Designing an antibody against a YafQ family toxin

The target is a YafQ family toxin from a type II toxin-antitoxin system of Levilactobacillus. Its site is mostly helical, with neighboring strands and loops, and mixes hydrophobic and polar side chains.

Target sequence: MTKIKIRQTRTFKRELKTLGKQHYPVSLIADCIQAIVTKDNAKKARIHDHALQGQWQGFREFHPARLQKHHGHYDGWIVIYQIDQSILTLTLVTTGSHDVLRIKKKSSF

Starting antibody Fv: VH: EVQLVESGGGLVQPGGSLRLSCAASGFTLELPRIHWVRQAPGKGLEWVASILPFLDQTYYADSVKGRFTISADTSKNTAYLQMNSLRAEDTAVYYCARSKGAYPPTLGLLYWGQGTLVTVSS VL: DIQMTQSPSSLSASVGDRVTITCRASQSIGSYLAWYQQKPGKAPKLLIYSASSLQSGVPSRFSGSRSGTDFTLTISSLQPEDFATYYCQQYYLGYNGQWTFGQGTKVEIK

Modelled complex:
Amino acid sequence: MTKIKIRQTRTFKRELKTLGKQHYPVSLIADCIQAIVTKDNAKKARIHDHALQGQWQGFREFHPARLQKHHGHYDGWIVIYQIDQSILTLTLVTTGSHDVLRIKKKSSF
Amino acid sequence: EVQLVESGGGLVQPGGSLRLSCAASGFTLELPRIHWVRQAPGKGLEWVASILPFLDQTYYADSVKGRFTISADTSKNTAYLQMNSLRAEDTAVYYCARSKGAYPPTLGLLYWGQGTLVTVSS
Amino acid sequence: DIQMTQSPSSLSASVGDRVTITCRASQSIGSYLAWYQQKPGKAPKLLIYSASSLQSGVPSRFSGSRSGTDFTLTISSLQPEDFATYYCQQYYLGYNGQWTFGQGTKVEIK
């Protein structure tokens, strides 16, 4: 199969920089995406990779900190992403606390 | 099925330049950390540079800082080492290597290429 | 910069011997240390990561341990295929993101 391209929205890039300055272990996102694109079911289950419902239908989320030995105070940290099979692209949409689902609207992306 | 294949090594005069390529297959280049590690003939291993394209992070050994540039072209799934102002002490086999992952506890260098020889000699 | 002092530089041992190789870090690196095996003409092979975690496919006779800034690779019963040079390598990112290898230990059969 053709390799999936990885994109980051403008919002995601800004949020990633902010979380990095706050000492979040942002490199974990890369390991999580690697697990997703290689279909590593054990790691996908560990990070709770799942489809979203309702106003976020068509999007997915996972918890990067769950890939670590100790998730600590980062367990509420999520990443929202979308896969578009027609263009073989994975888009990292937004990241932060689960309040992202309540505050943001998918139409902004 | 992860593979790394180095190329671009050769003979060059002091002060010259070379660009090494590391063609990657079996993984998405931007997600793990990619490294150049060199080994002079009969000597030990020396780390040269690393890149994590996902976070736009690069790091260099002091011995090459200012002369070498690591980069990645994700559309070609290829990493590069541009080597300028080459010196005799840069003579080595240059390995491309990939860490297990991007997150610090997983940064052991699991996958290695075959190496490409750079000889800097008058 | 973090220096890794590896000892001994070489050793001779017989098949079946217990072999111990040490590395000392010049500064704290936590458990961010790997061990590699390299045979002549070949790329290095990862044996141990995170100081004590055995890489998949590596025989269980290899083990790693840490005490402060002192790190040890142990081969519990040396086999003929264990003839090689062994390197430790720190991968702590907390100072300047620079990595360093120890100078290596050549293991020869007596």

Numbering is sequential along each chain. All structures and outcomes here come from computational prediction rather than measurement, so real binding may differ.

1. Problem: Assess whether two light-chain mutations, G to V at position 97 and W to L at position 99, damage binding. Solution: They don't; predicted binding improves, and this candidate becomes the baseline. Neither CDR-L3 position has a steady contact with the target before or after, so contacts don't explain the gain, and neither mutation can be credited alone.

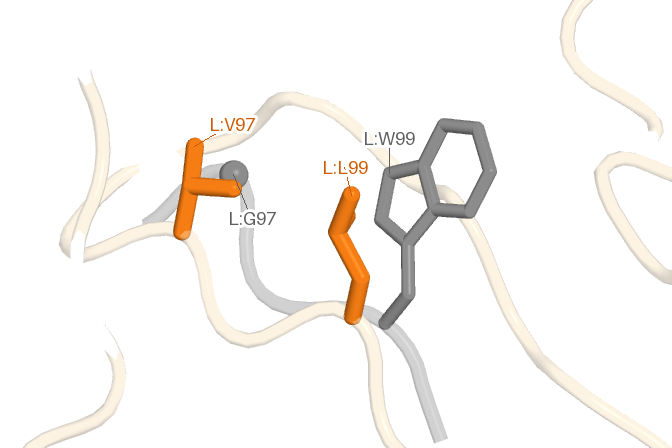
Light-chain G to V at position 97 and W to L at position 99, with old side chains gray and new ones orange; target residues, blue in other close-ups, are too distant to appear. Here and below, any dashes link polar atoms that lie close in one sampled model; a bond that most other predictions lack is treated as absent in the text.

2. Problem: Determine whether binding rises after heavy-chain L to R at position 31. Solution: No, it is predicted to fall sharply. This CDR-H1 leucine rests against target A30, I33 and Q34, whereas the arginine candidate cannot be placed reliably. A long, charged side chain probably suits this largely nonpolar patch poorly.

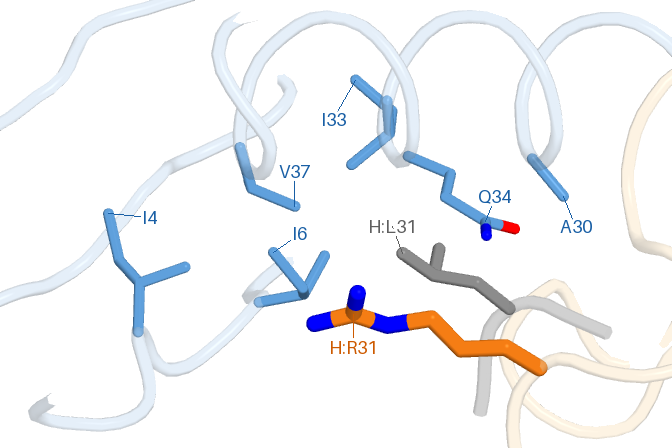
Heavy-chain L to R at position 31, with target I6, A30, I33 and Q34.

3. Problem: Is the candidate with heavy-chain P to R at position 104 and T to L at position 106 a stronger binder than the baseline? Solution: No, it is modelled as much weaker. In CDR-H3, P104 only grazes target S27, and T106 target D31, yet no dependable pose remains. Proline's rigidity may help shape the loop, though the pair cannot establish that.

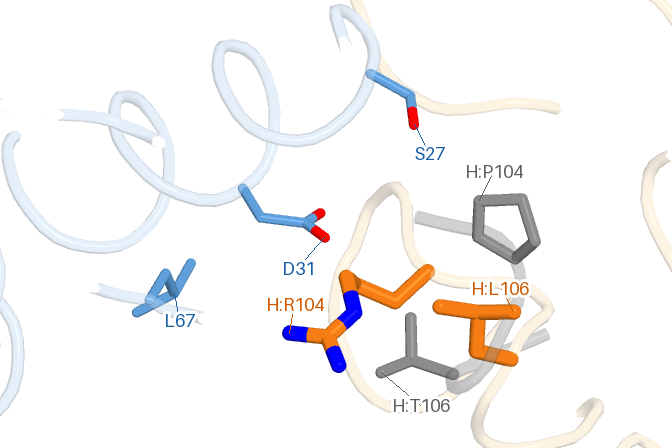
Heavy-chain P to R at position 104 and T to L at position 106, overlaid on the baseline pose near target S27, D31 and L67.

4. Problem: Assess whether heavy-chain T to K at position 28 damages binding. Solution: It does; predicted binding suffers badly. The CDR-H1 threonine brushes target I4 and I6, while lysine brushes target K3, where like charges may repel. The antibody shifts, and heavy-chain L31 replaces heavy-chain E30 against target I6.

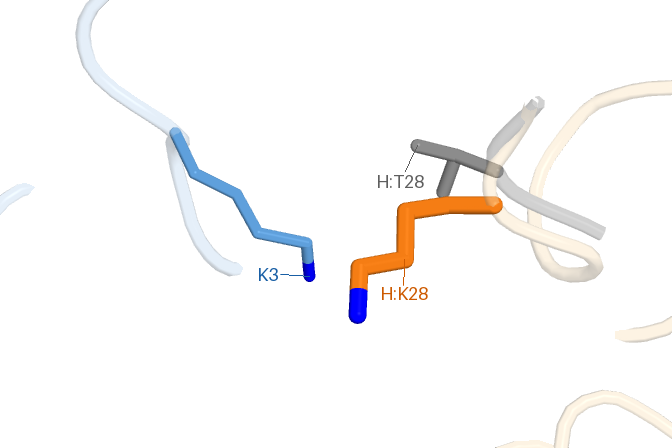
Heavy-chain T to K at position 28 near target K3, with the baseline overlaid on the new pose.

5. Problem: Determine whether binding rises after heavy-chain L to Q at position 31 and Y to T at position 103. Solution: No, computed binding falls steeply. In CDR-H3, Y103 lies against target L28 and Q68, hydrogen bonds to Q68, and makes a backbone hydrogen bond to target D31. The candidate sits differently, its threonine meeting target K43 and its glutamine scarcely reaching target Q34. Both mutations remove nonpolar surface, and either could be responsible.

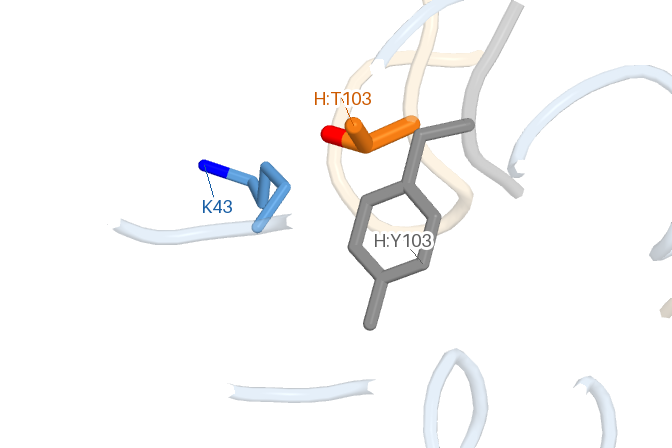
Heavy-chain Y to T at position 103 near target K43, with the baseline overlaid on the new pose.

6. Problem: Is the candidate with only heavy-chain T to L at position 106 a stronger binder than the baseline? Solution: No, it is predicted to be about equivalent, and is not kept. Either side chain just skims target D31, and a new backbone hydrogen bond from heavy-chain framework T74 to target K3 brings no clear benefit. Candidate 3's loss therefore probably involves its arginine at position 104.

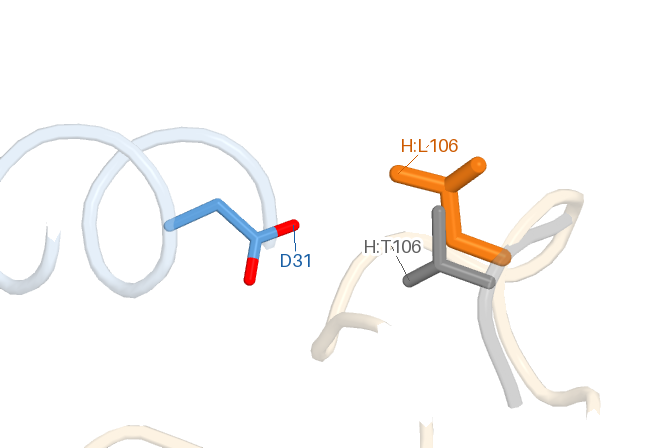
Heavy-chain T to L at position 106, beside target D31.

7. Problem: Assess whether heavy-chain R to Y at position 33 and P to T at position 104 damage binding. Solution: They do; expected binding suffers greatly. Both original residues, in CDR-H1 and CDR-H3, lightly touch target S27, and the candidate has no reliable placement. Losing proline's stiffness or a positive charge near target D31 might matter, but the effects are not separated.

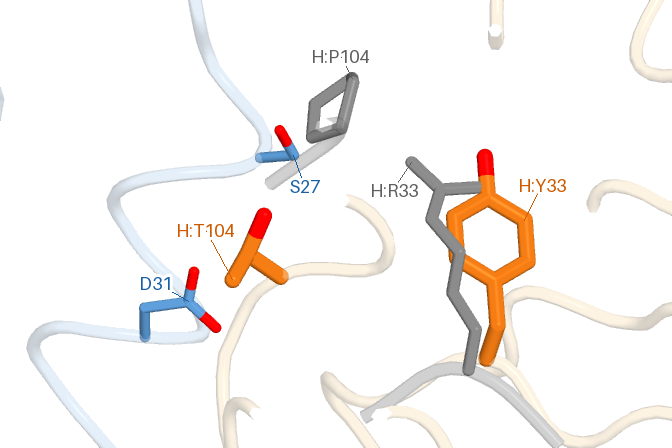
Heavy-chain R to Y at position 33 and P to T at position 104, overlaid on the baseline pose near target S27 and D31.

8. Problem: Determine whether binding rises after heavy-chain P to Y at position 32 and F to A at position 54. Solution: No, predicted binding drops far, leaving the pose uncertain. In CDR-H2, F54 nestles among target L16, I29, A30 and L92 and makes a backbone hydrogen bond to target Q8. Alanine probably cannot fill that hydrophobic space. A bulky tyrosine may also disturb CDR-H1, where P32 only grazes target Q34.

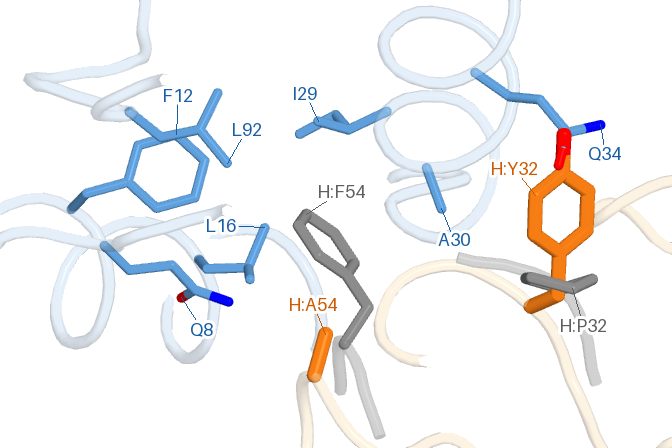
Heavy-chain P to Y at position 32 and F to A at position 54, overlaid on the baseline pose near target L16, I29, A30, Q34 and L92.

9. Problem: Is the candidate with heavy-chain L to I at position 31 a stronger binder than the baseline? Solution: No, it is computed to be far weaker. The pose changes, and isoleucine keeps target Q34 but loses A30 and I33. These side chains match in size and are both hydrophobic, so branching closer to the backbone probably spoils the fit.

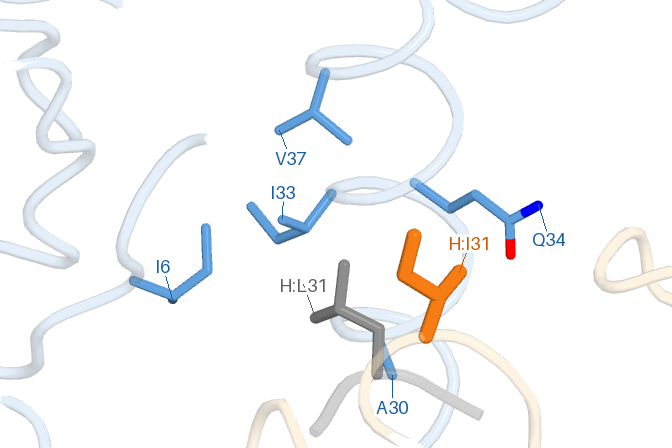
Heavy-chain L to I at position 31, with target A30, I33 and Q34.

10. Problem: Assess whether heavy-chain Y to F at position 103 damages binding. Solution: It does; modelled binding suffers severely, and no convincing pose emerges. Phenylalanine retains the ring that lay against target L28 and Q68 but lacks the hydroxyl, suggesting that the hydrogen bond to Q68 is important.

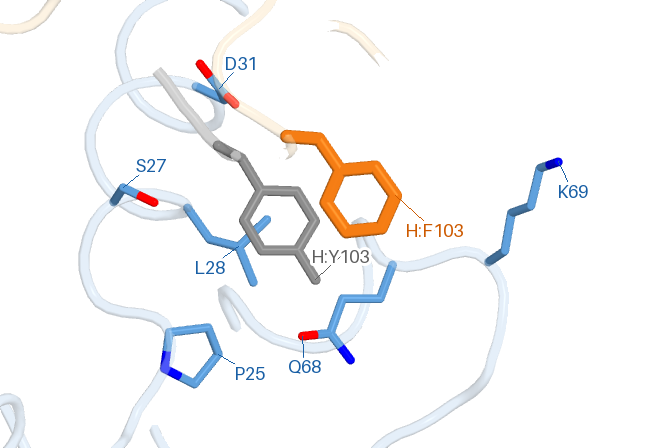
Heavy-chain Y to F at position 103, overlaid on the baseline pose near target L28, D31 and Q68.

11. Problem: Determine whether binding rises after heavy-chain G to S at position 101 and A to D at position 102. Solution: No, it is expected to fall sharply. In CDR-H3, G101 brushes target D31 and A102 makes a backbone hydrogen bond to it; afterwards the placement is unreliable. The new aspartate may repel target D31, or serine may restrict the loop's shape.

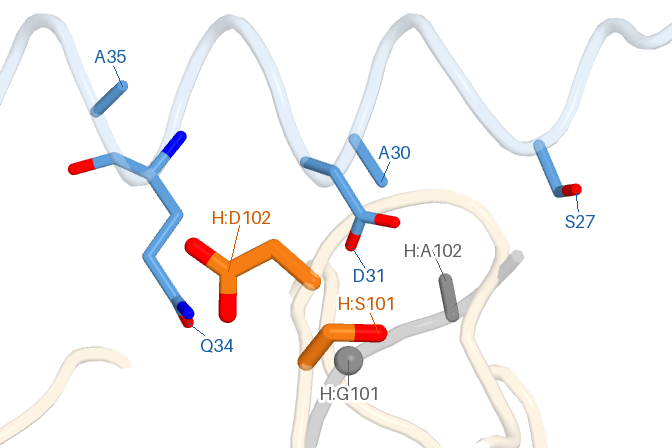
Heavy-chain G to S at position 101 and A to D at position 102, overlaid on the baseline pose near target A30, D31 and Q34.

12. Problem: Is the candidate with heavy-chain L to I at position 31 and R to N at position 33 a stronger binder than the baseline? Solution: No, it is predicted to be much weaker. Leucine's fit against target A30, I33 and Q34, and arginine's light touch on target S27, give way to an uncertain pose. Isoleucine alone is costly in candidate 9, so asparagine's effect is unknown.

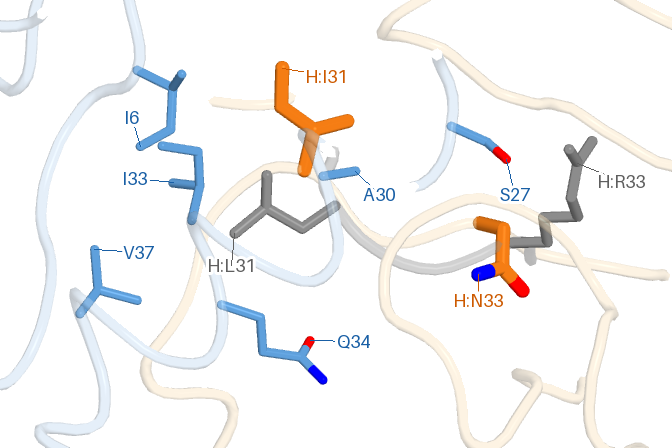
Heavy-chain L to I at position 31 and R to N at position 33, overlaid on the baseline pose near target S27, A30, I33 and Q34.

13. Problem: Assess whether heavy-chain T to D at position 28 and L to I at position 31 damage binding. Solution: They do; computed binding suffers heavily. Aspartate grazes target K3 instead of I4 and I6, and isoleucine again holds only target Q34. In the shifted pose, heavy-chain R33 gains hydrogen bonds to target S27 and a salt bridge to target D31, but heavy-chain E30, F54 and L55 lose target I6, I29 and V26, respectively. The polar gains apparently cannot repay the lost packing, and aspartate's own effect is not isolated.

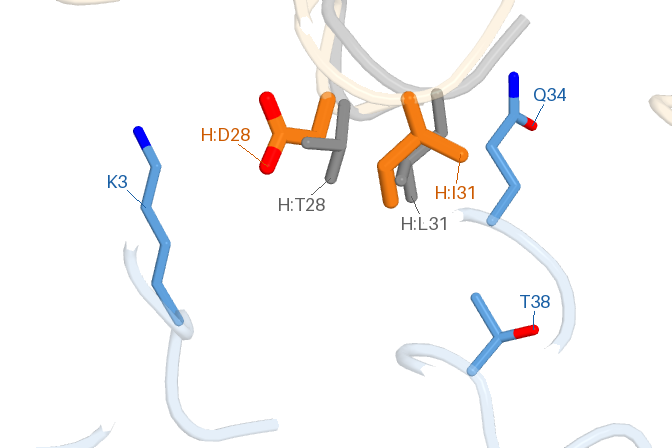
Heavy-chain T to D at position 28 and L to I at position 31 near target K3, Q34 and T38, with the baseline overlaid on the new pose.

14. Problem: Determine whether binding rises after heavy-chain T to S at position 28. Solution: No, predicted binding stays about flat, and the baseline stands. Serine keeps the faint contacts with target I4 and I6 and adds one with K3. A small, neutral side chain seems sufficient here.

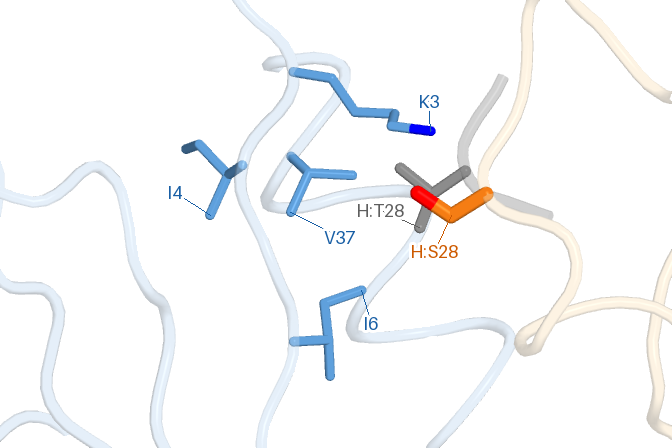
Heavy-chain T to S at position 28, with target K3, I4 and I6.

15. Problem: Is the candidate with heavy-chain P to A at position 32 a stronger binder than the baseline? Solution: Yes, it is modelled as stronger, and becomes the baseline. Alanine, like proline, only skims target Q34, but heavy-chain T28 gains a backbone hydrogen bond to that glutamine. Heavy-chain L31 takes over target I6 from heavy-chain E30, while heavy-chain F54 loses its backbone bond to target Q8. Replacing proline with a small residue may let CDR-H1 settle more favorably.

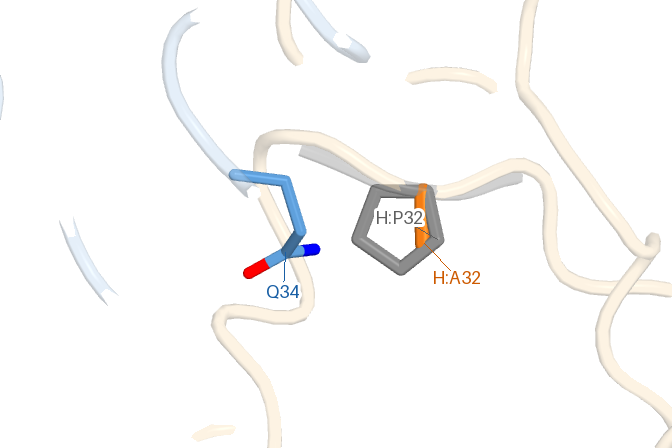
Heavy-chain P to A at position 32, beside target Q34.

The best design carries light-chain G to V at position 97 and W to L at position 99, plus heavy-chain P to A at position 32. It is predicted to bind far better than the start, with a confidently modelled interface.

Final sequence: VH: EVQLVESGGGLVQPGGSLRLSCAASGFTLELARIHWVRQAPGKGLEWVASILPFLDQTYYADSVKGRFTISADTSKNTAYLQMNSLRAEDTAVYYCARSKGAYPPTLGLLYWGQGTLVTVSS VL: DIQMTQSPSSLSASVGDRVTITCRASQSIGSYLAWYQQKPGKAPKLLIYSASSLQSGVPSRFSGSRSGTDFTLTISSLQPEDFATYYCQQYYLGYNVQLTFGQGTKVEIK

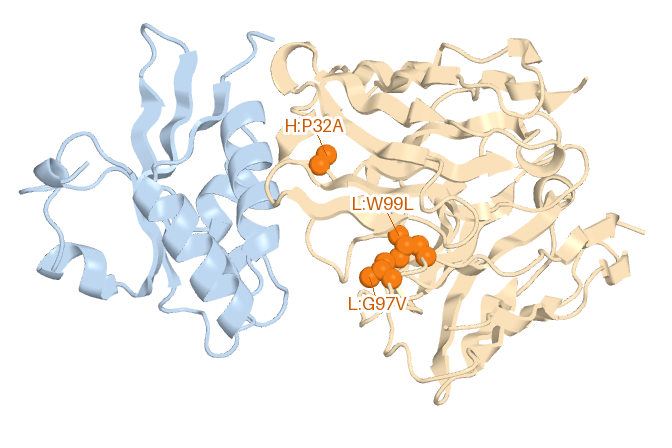
The final complex, with the target pale blue, the antibody pale orange and the mutated side chains as orange spheres.

What does this target want? The predictions favor an interface carried by the heavy chain. Its hydrophobic part has leucine at position 31 against target I6, A30, I33 and Q34, phenylalanine at 54 against target L16, I29, A30 and L92, and leucine at 55, never varied, against target L16, V26 and S27. Tyrosine at heavy-chain 103 offers a ring for target P25 and L28 and a hydroxyl for target Q68. Backbone hydrogen bonds join heavy-chain A102 and Y103 to target D31, heavy-chain T28 to target Q34, and heavy-chain T74 to target K3.

Around these heavy-chain contacts, the predictions favor threonine or serine at 28 and alanine at 32. They disfavor lysine at 28, arginine or even isoleucine at 31, and phenylalanine at 103. Less directly, from paired mutations, they caution against replacing heavy-chain P104, shrinking heavy-chain F54 or placing an acidic side chain beside target D31.